A binder to this site on the thiamine biosynthesis protein ThiS, from a Gemmatimonadota bacterium, had to suit two kinds of chemistry at once. The target's helices presented nonpolar residues, among them Pro32, Leu35, Ala36 and Leu39, close to the polar Gln25 and the acidic Asp29 and Asp33, while adjoining loops added Arg21, Ser22 and Asp55. Covering the nonpolar surface risked taking water from its polar neighbours without giving them new partners. All structures and effects on binding described here came from a model that predicts structure, and none from laboratory experiments.

The target sequence was: MTPNLIPIFVNGRPLRVTSGRSLAQSLGDHDPDLLALLLGGSIATDARGLPVDADAPVTAGAIYRVQRTARTEESTDA

The starting design was a nanobody, numbered sequentially along its chain: QVQLQESGGGLVQAGGSLRVSCAASGRTISNYLLAWFRQAPGKEREFLAAMSYNGSIKYGDSVRGRFTISRDYAKNSVDLQLDGLRPEDTAVYYCAAVDLGRDPNSPSWSVYWGQGTQVTVSS

Folding the sequences together gives this model.
């Protein structure tokens, strides 16, 4: 019997992951290139666009996006 | 606790090829997700290639068939063949080994990084 599998969505793709595992762990088993983006400094956000901790457990039905950290946060006060 | 050391970097002319290697010690590579990254000065670290536990391979969009990841169990290494090199490929190339916490008694994940090897592509 599989442990508690829950659905999540990452960049529009469904994943079925074990409850209690983090987003990072879930990506490593299913979408390792997206995990690599996080390791390269990208951030993950939820459906509202709010940053999420990739080491925190995922929530059933959650929608995540993985993208690069924007450099535009540097001051450009010209 | 795995330790990684990259080698094989150097100076190469544009259009040329180079093979970088990542030797692992302390643990066999068979239990890790293995990945290559690069970082040029002033740029973010960039994903290049990954090989999963079962041998499945993924590549970053920027390398589009120019780079090939492989592993050598006898040398306990993961290699990246770099073909069609261009000046924009100039960077320090890093390997990483990712323990995804598949042991239910140790659910945290860990990343081990090498020190990097410099690849310089002249025009």
């Amino acid at each position: 019997m599989t442990p508690n599998l829950i659905p999540i969505f990452v960049n529009g793709r469904p994943l079925r992951v074990t409850s209690g595992r983090s987003l990072a762990q879930s990506l490593g088993d299913h979408d390792p290139d997206l995990l690599a983006l996080l390791l390269g400094g990208s951030i993950a956000t939820d459906a509202r666009g709010l940053p999420v901790d990739a080491d925190a457990p995922v929530t059933a039905g959650a929608i995540y996006r993985v993208q690069r950290t924007a450099r535009t946060e540097e001051s450009t006060d010209a | 606790q795995v330790q990684l050391q990259e080698s094989g970097g150097g100076l190469v002319q544009a259009g040329g090829s180079l093979r970088v290697s990542c030797a692992a010690s302390g643990r066999t590579i068979s239990n890790y997700l293995l990945a290559w990254f690069r970082q040029a000065p002033g740029k973010e670290r960039e994903f290049l290639a990954a090989m999963s536990y079962n041998g499945s391979i993924k590549y970053g969009d920027s390398v589009r068939g120019r780079f090939t990841i492989s592993r050598d169990y006898a040398k306990n290494s993961v290699d990246l063949q770099l073909d069609g090199l261009r000046p924009e490929d100039t960077a320090v190339y890093y390997c990483a080994a990712v323990d995804l916490g598949r042991d239910p008694n140790s659910p945290s994940w860990s990343v081990y990084w090498g020190q990097g090897t410099q690849v310089t592509v002249s025009s």

In this design, the binder's framework residues Phe37, Arg45, Phe47 and Trp113 lay against the target between Asp33 and Gly40. Leu33 of CDR1 and Lys58 of CDR2 met the target's Pro32, and CDR3 reached Arg21, Gln25 and Asp55. Each variant was made from the best design so far and compared with it, and every mutation was in the binder.

Variant 1 combined A50S in CDR2 with L100Y in CDR3. Ala50 had no lasting target contact, whereas Leu100 rested on the target's Gly28 and formed backbone hydrogen bonds to Arg21 and Gln25. The pair was predicted to be strongly deleterious. No reliable binding arrangement emerged. A bulky ring may have displaced the hydrogen-bonded backbone, although the serine could also have been responsible.

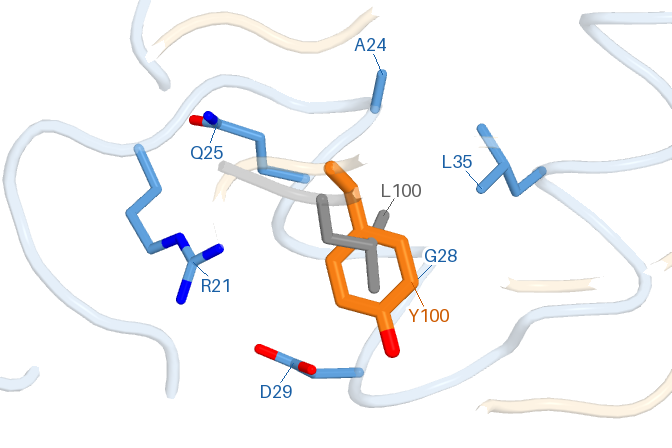
L100Y near the target's Arg21, Gln25 and Gly28, with the old side chain gray, the new one orange and target residues blue. These views use one predicted model apiece and draw its polar contacts as dashes; a bond that most other predictions lack is treated as absent in the text.

Variant 2 carried S52A and P107A. Ser52 in CDR2 only grazed the target's Pro32, and Pro107 in CDR3 made a backbone hydrogen bond to Gln25. These mutations were predicted to be neutral and were not kept. The binder shifted, placing Ala52 against Pro32 and Ala107 against Ser22 and Pro57, with a backbone hydrogen bond to Gly20. The binder's Ser106 and Ser108 now bonded to Gln25, so the loop seemed to have exchanged one set of contacts for a comparable one.

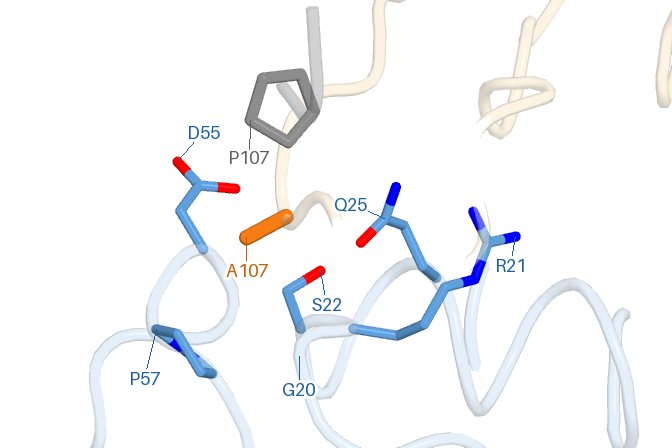
P107A with the target's Gly20, Ser22, Gln25 and Pro57.

In variant 3, L33I altered a leucine that lay on the target's Pro32, and G101R replaced a CDR3 glycine whose backbone bonded to Arg21. A strongly deleterious effect was predicted, and the binder could not be placed with confidence. Isoleucine branches closer to the backbone than leucine and may have fitted poorly, while the arginine may have been repelled by Arg21.

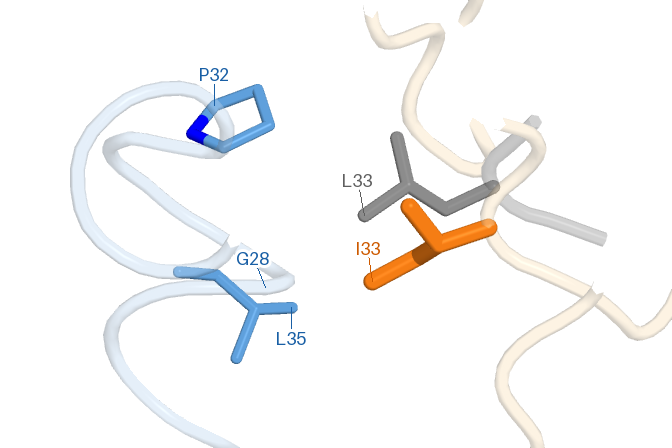
L33I with the target's Gly28, Pro32 and Leu35.

Variant 4 paired T28S, at a CDR1 position with no persistent target contact, with L33F, at the leucine touching Pro32. Together they were predicted to be deleterious. The modelled complex was uncertain, leaving no contacts to explain the result, but a larger hydrophobic residue at position 33 did not appear sufficient in itself.

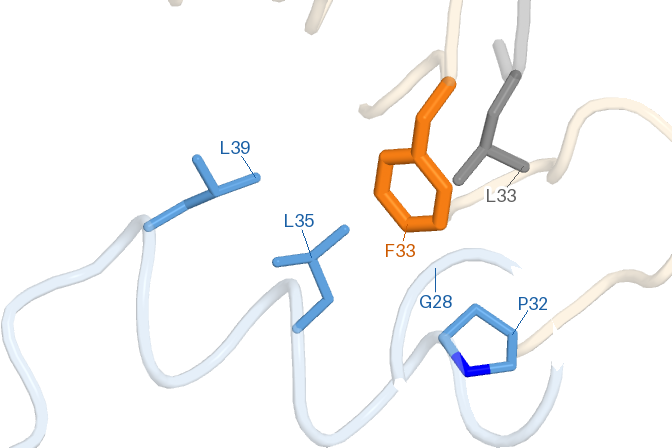
L33F with the target's Pro32, Leu35 and Leu39.

Variant 5 joined L33I to S52D, changing the leucine on the target's Pro32 and the serine that brushed it. This combination was predicted to be strongly deleterious and gave no dependable complex. Its shared mutation with variant 3 cast suspicion on the isoleucine, without excluding the added charge.

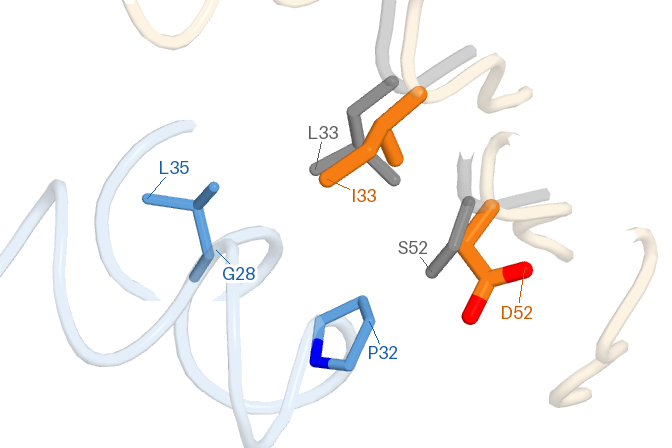
L33I and S52D with the target's Gly28, Pro32 and Leu35.

Variant 6 introduced L33N, again at the Pro32 contact, and R102Y, at a CDR3 arginine that scarcely reached the target's Arg21. The prediction was strongly deleterious, with no well-defined placement. Asparagine approaches leucine in size, but its amide would probably have lacked partners on this nonpolar surface. The tyrosine's contribution could not be separated.

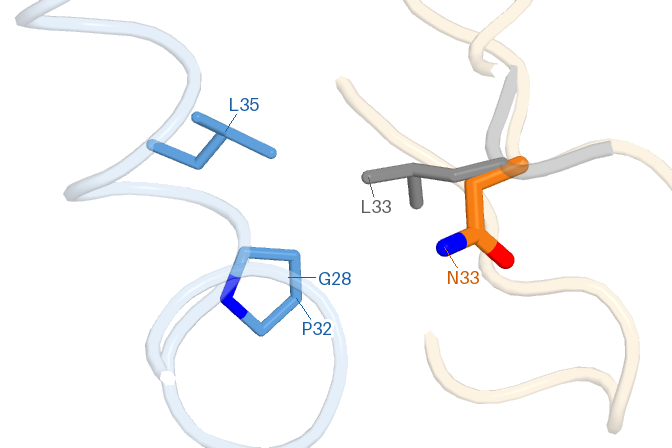
L33N, laid onto the earlier design's pose, with the target's Gly28, Pro32 and Leu35.

Variant 7 made two CDR3 mutations, L100F and S108Y. Leu100 covered the target's Gly28 and bonded through its backbone to Arg21 and Gln25, which Ser108 touched only lightly. The two were predicted to be strongly deleterious, and the binding arrangement became uncertain. Both variants with a ring at position 100 had now fared badly, suggesting limited room there, though each carried another mutation.

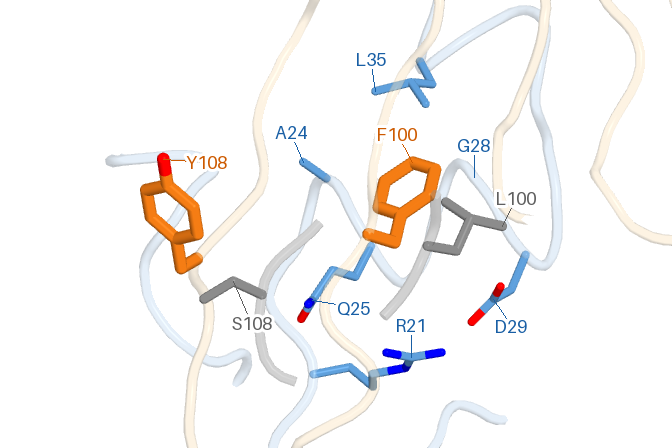
L100F and S108Y with the target's Arg21, Gln25 and Gly28.

Variant 8 changed Asn31 in CDR1 and Ile57 in CDR2, neither in regular contact with the target, through N31G and I57T. The effect was predicted to be neutral, and the starting design remained the best so far. The new residues also stayed clear of the target, which probably explained the tolerance.

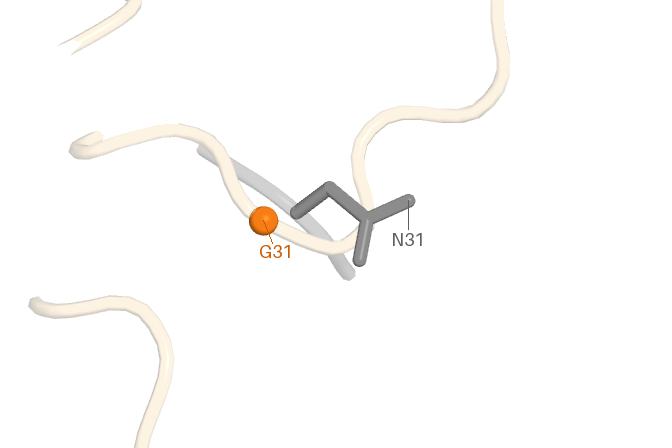
N31G, with no target residue close enough to be drawn.

Variant 9 combined L33Y with W109D. Leu33 touched the target's Pro32, while Trp109 in CDR3 lay across Ala24, Gln25, Leu35, Leu39 and Asp55 and hydrogen-bonded to the last. The pair was predicted to be beneficial, and this became the best design so far.

The binder settled into a different position, with Tyr33 extending from Pro32 to Leu35 and Leu39. The binder's Val98 met Ala24 and Gln25, and its Lys58 formed a salt bridge with Asp33. In exchange, Phe37 left Ala36, and Leu100 and Pro107 lost their backbone bonds to Gln25. Asp109 sat against the target's Asp55, an unpromising pairing of like charges. Removing the tryptophan may have freed surface for Tyr33 and Val98, which could explain why tyrosine was accepted here when phenylalanine had fared poorly beside Trp109. Neither mutation was tested alone.

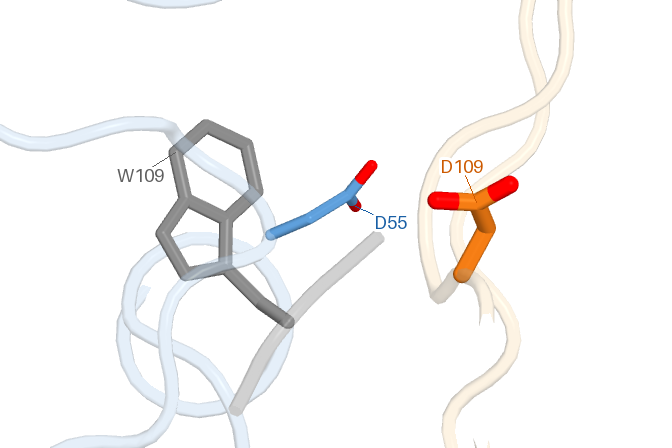
W109D with the target's Asp55, the old binder laid onto the new pose.

Variant 10 applied Y33I and R102Y to this design. Tyr33 spanned the target's Pro32, Leu35 and Leu39, and Arg102 had only marginal contact with Arg21. These mutations were predicted to be strongly deleterious, and no convincing complex was obtained. Isoleucine probably could not cover the same surface, although R102Y had also been present in the poorly performing variant 6.

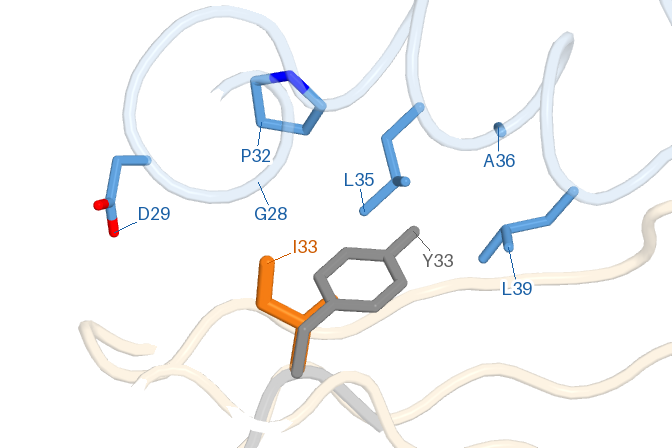
Y33I with the target's Pro32, Leu35 and Leu39.

Variant 11 carried Y32W, at a CDR1 residue without sustained target contact, and D99S, at a CDR3 residue whose backbone bonded to the target's Gln25. They were predicted to be strongly beneficial, and both were carried forward in the new best design so far.

Ser99 retained the backbone bond and added a side-chain hydrogen bond to Gln25, while Trp32 remained off the target. The binder's Tyr53 came to rest on Gly28, as Leu100 withdrew from Gln25 and Gly28, and Val98 from Leu35. A small, uncharged hydroxyl plausibly suited the glutamine and cost less to bury than a carboxylate. The tryptophan may also have helped indirectly by shaping the loops.

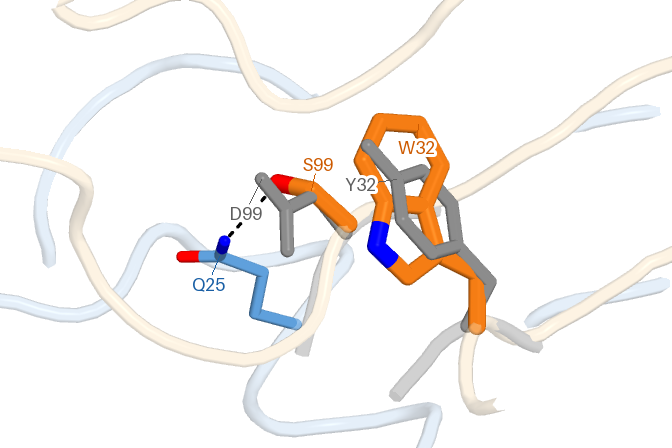
D99S and Y32W with the target's Gln25.

Variant 12 coupled the reversion S99D with G101R. Ser99 bonded to the target's Gln25 through both backbone and side chain, and Gly101 lay at the fringe of Arg21 and Gln25. The outcome was predicted to be deleterious. Asp99 kept only the backbone bond, and Arg101 formed a salt bridge with Asp29 but approached the like-charged Arg21. Leu100 returned to Gln25 and Gly28, and Tyr53 left Gly28 and Asp29. This reversal supported a role for Ser99, although repulsion between the arginines may have contributed.

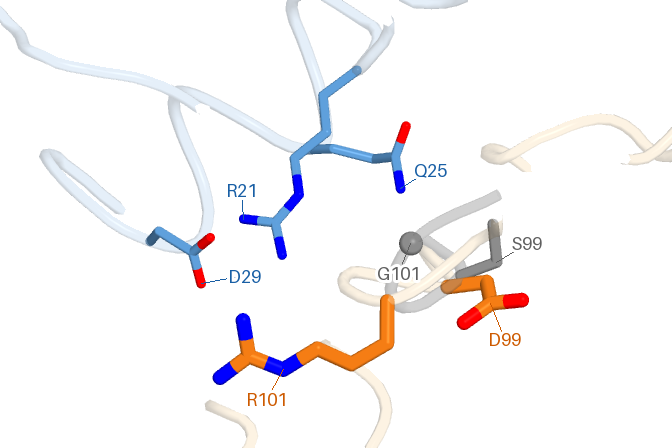
G101R and S99D with the target's Arg21, Gln25 and Asp29.

In variant 13, K58L removed the lysine paired with the target's Asp33, and V98I enlarged the valine seated on Ala24 and Gln25. The pair was predicted to be strongly deleterious, with the binder's position left unresolved. Loss of the salt bridge and crowding by the extra carbon were both plausible causes.

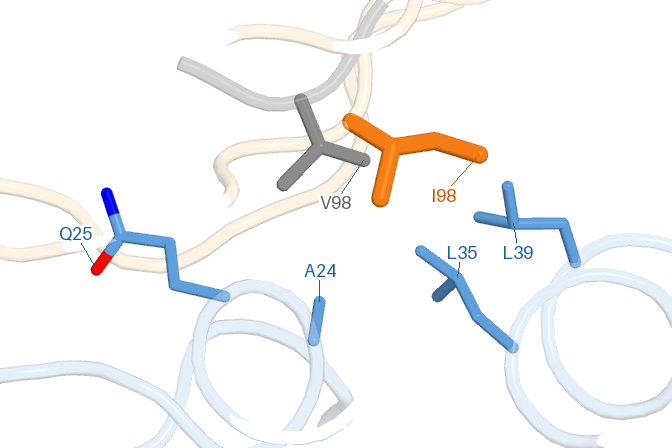
V98I, laid onto the earlier design's pose, with the target's Ala24, Gln25, Leu35 and Leu39.

Variant 14 introduced Y33E and S99Q, where Tyr33 covered the target's Leu35 and Leu39 and Ser99 bonded to Gln25. These too were predicted to be strongly deleterious, and no trustworthy arrangement was found. Glutamate would have brought a charge to a nonpolar patch, and glutamine may have been too long to reproduce the serine's bond.

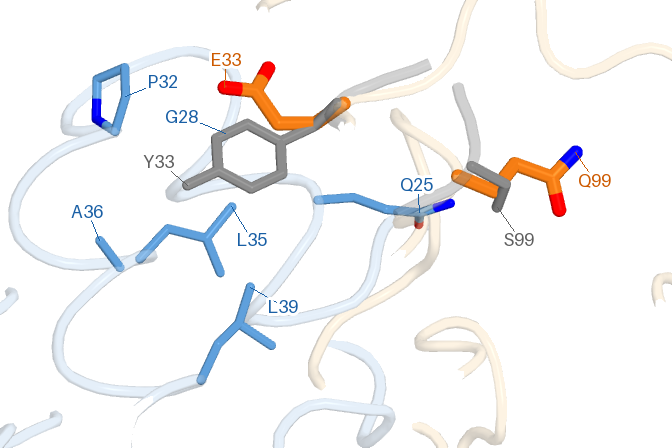
Y33E and S99Q, laid onto the earlier design's pose, with the target's Gln25, Leu35 and Leu39.

Variant 15 combined V98L, at the contact with the target's Ala24 and Gln25, with R102S, at a residue that no longer made consistent contact. A strongly deleterious effect was predicted, without a credible complex. Since Arg102 lay off the interface, the longer leucine was the likelier cause, though an effect on loop shape remained possible.

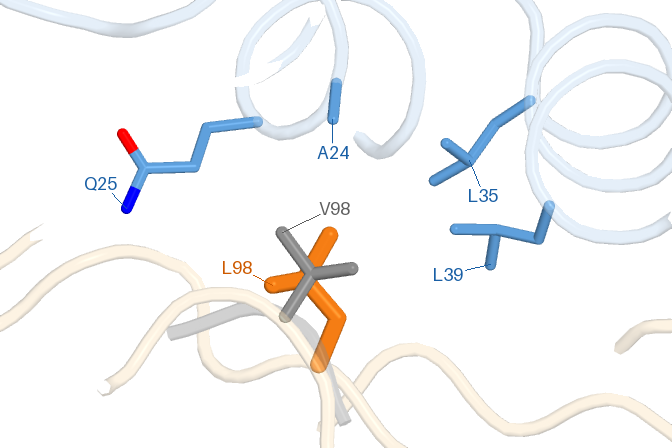
V98L with the target's Ala24, Gln25, Leu35 and Leu39.

Variant 16 paired S52D with G101V. Ser52 skimmed the target's Pro32, and Gly101 skimmed Arg21 and Gln25. The mutations were predicted to be neutral and were not retained. Asp52 lay against Pro32, Val101 only brushed Gln25, and the binder's Val98 regained Leu35. Both positions seemed peripheral, and the tolerance of Asp52, albeit in a different background, pointed further to L33I as the difficulty in variant 5.

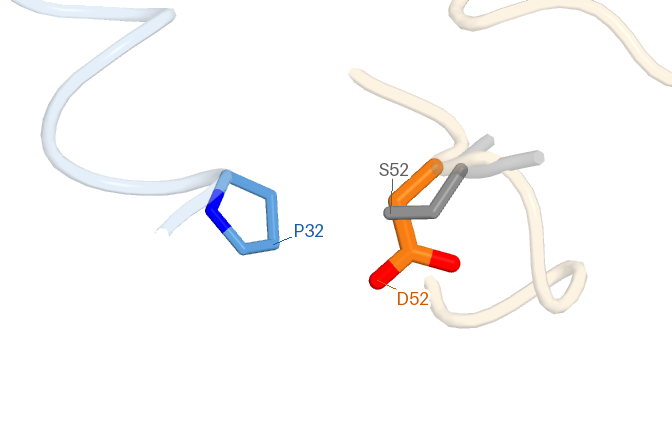
S52D with the target's Pro32.

Variant 17 carried V98W and R102H, replacing the valine on the target's Ala24 and Gln25 and an arginine with no stable contact. It was predicted to be strongly deleterious, and the binder again lacked a reliable placement. Every enlargement of Val98 had fared badly, consistent with a tight space, although none was made in isolation.

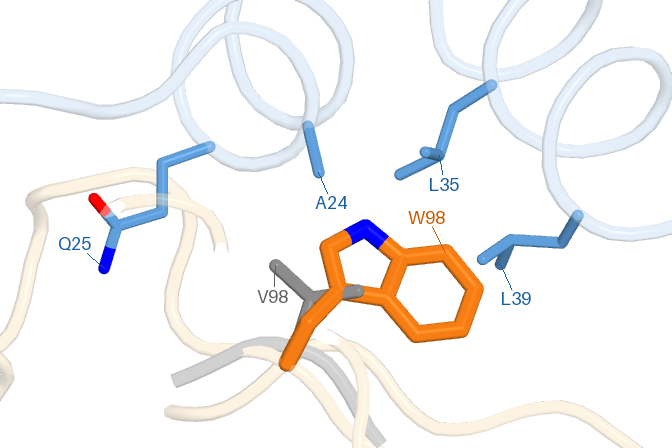
V98W, laid onto the earlier design's pose, with the target's Ala24, Gln25, Leu35 and Leu39.

The best design overall was variant 11, which differed from the start by Y32W, L33Y, D99S and W109D. It was predicted to be far better than the starting design, and its interface was modelled with confidence.

Its sequence was: QVQLQESGGGLVQAGGSLRVSCAASGRTISNWYLAWFRQAPGKEREFLAAMSYNGSIKYGDSVRGRFTISRDYAKNSVDLQLDGLRPEDTAVYYCAAVSLGRDPNSPSDSVYWGQGTQVTVSS

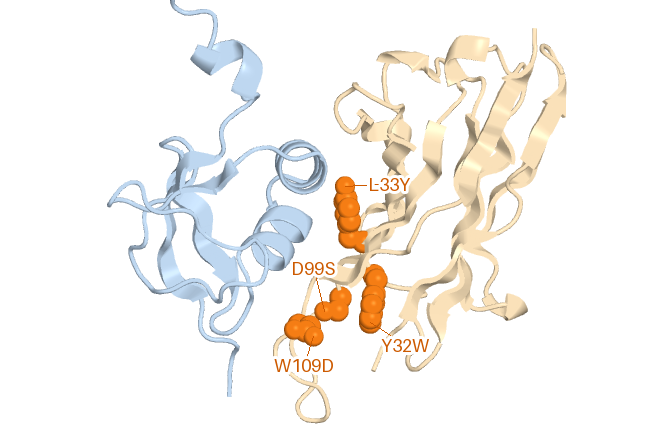
The whole final complex, with the target pale blue, the binder pale orange and side chains that differ from the start as orange spheres.

The predictions favored a binder that covered the target's Leu35 and Leu39 with Tyr33, while the framework residues Phe37, Arg45, Phe47 and Trp113 held the stretch from Ala36 to Gly40. Around the target's Ala24 and Gln25 they favored small side chains, namely a compact hydrophobic valine at binder position 98 and a hydrogen-bonding serine at 99. The binder's Tyr53 covered Gly28 and Asp29, and Lys58 supplied a positive partner for Asp33. Ser110 hydrogen-bonded to the target's Ser22 and Asp55, and the Val111 backbone also bonded to Asp55. Giving up Trp109 was favored together with Tyr33, but nothing showed that a negative charge beside Asp55 was itself useful.

With the caution that all mutations came in pairs, the predictions disfavored isoleucine, asparagine or glutamate at position 33, as well as phenylalanine there in the starting design. They also weighed against enlarging Val98, replacing Ser99 with aspartate or glutamine, removing Lys58, placing a ring at position 100 in the original arrangement, and putting arginine at 101 beside the target's Arg21.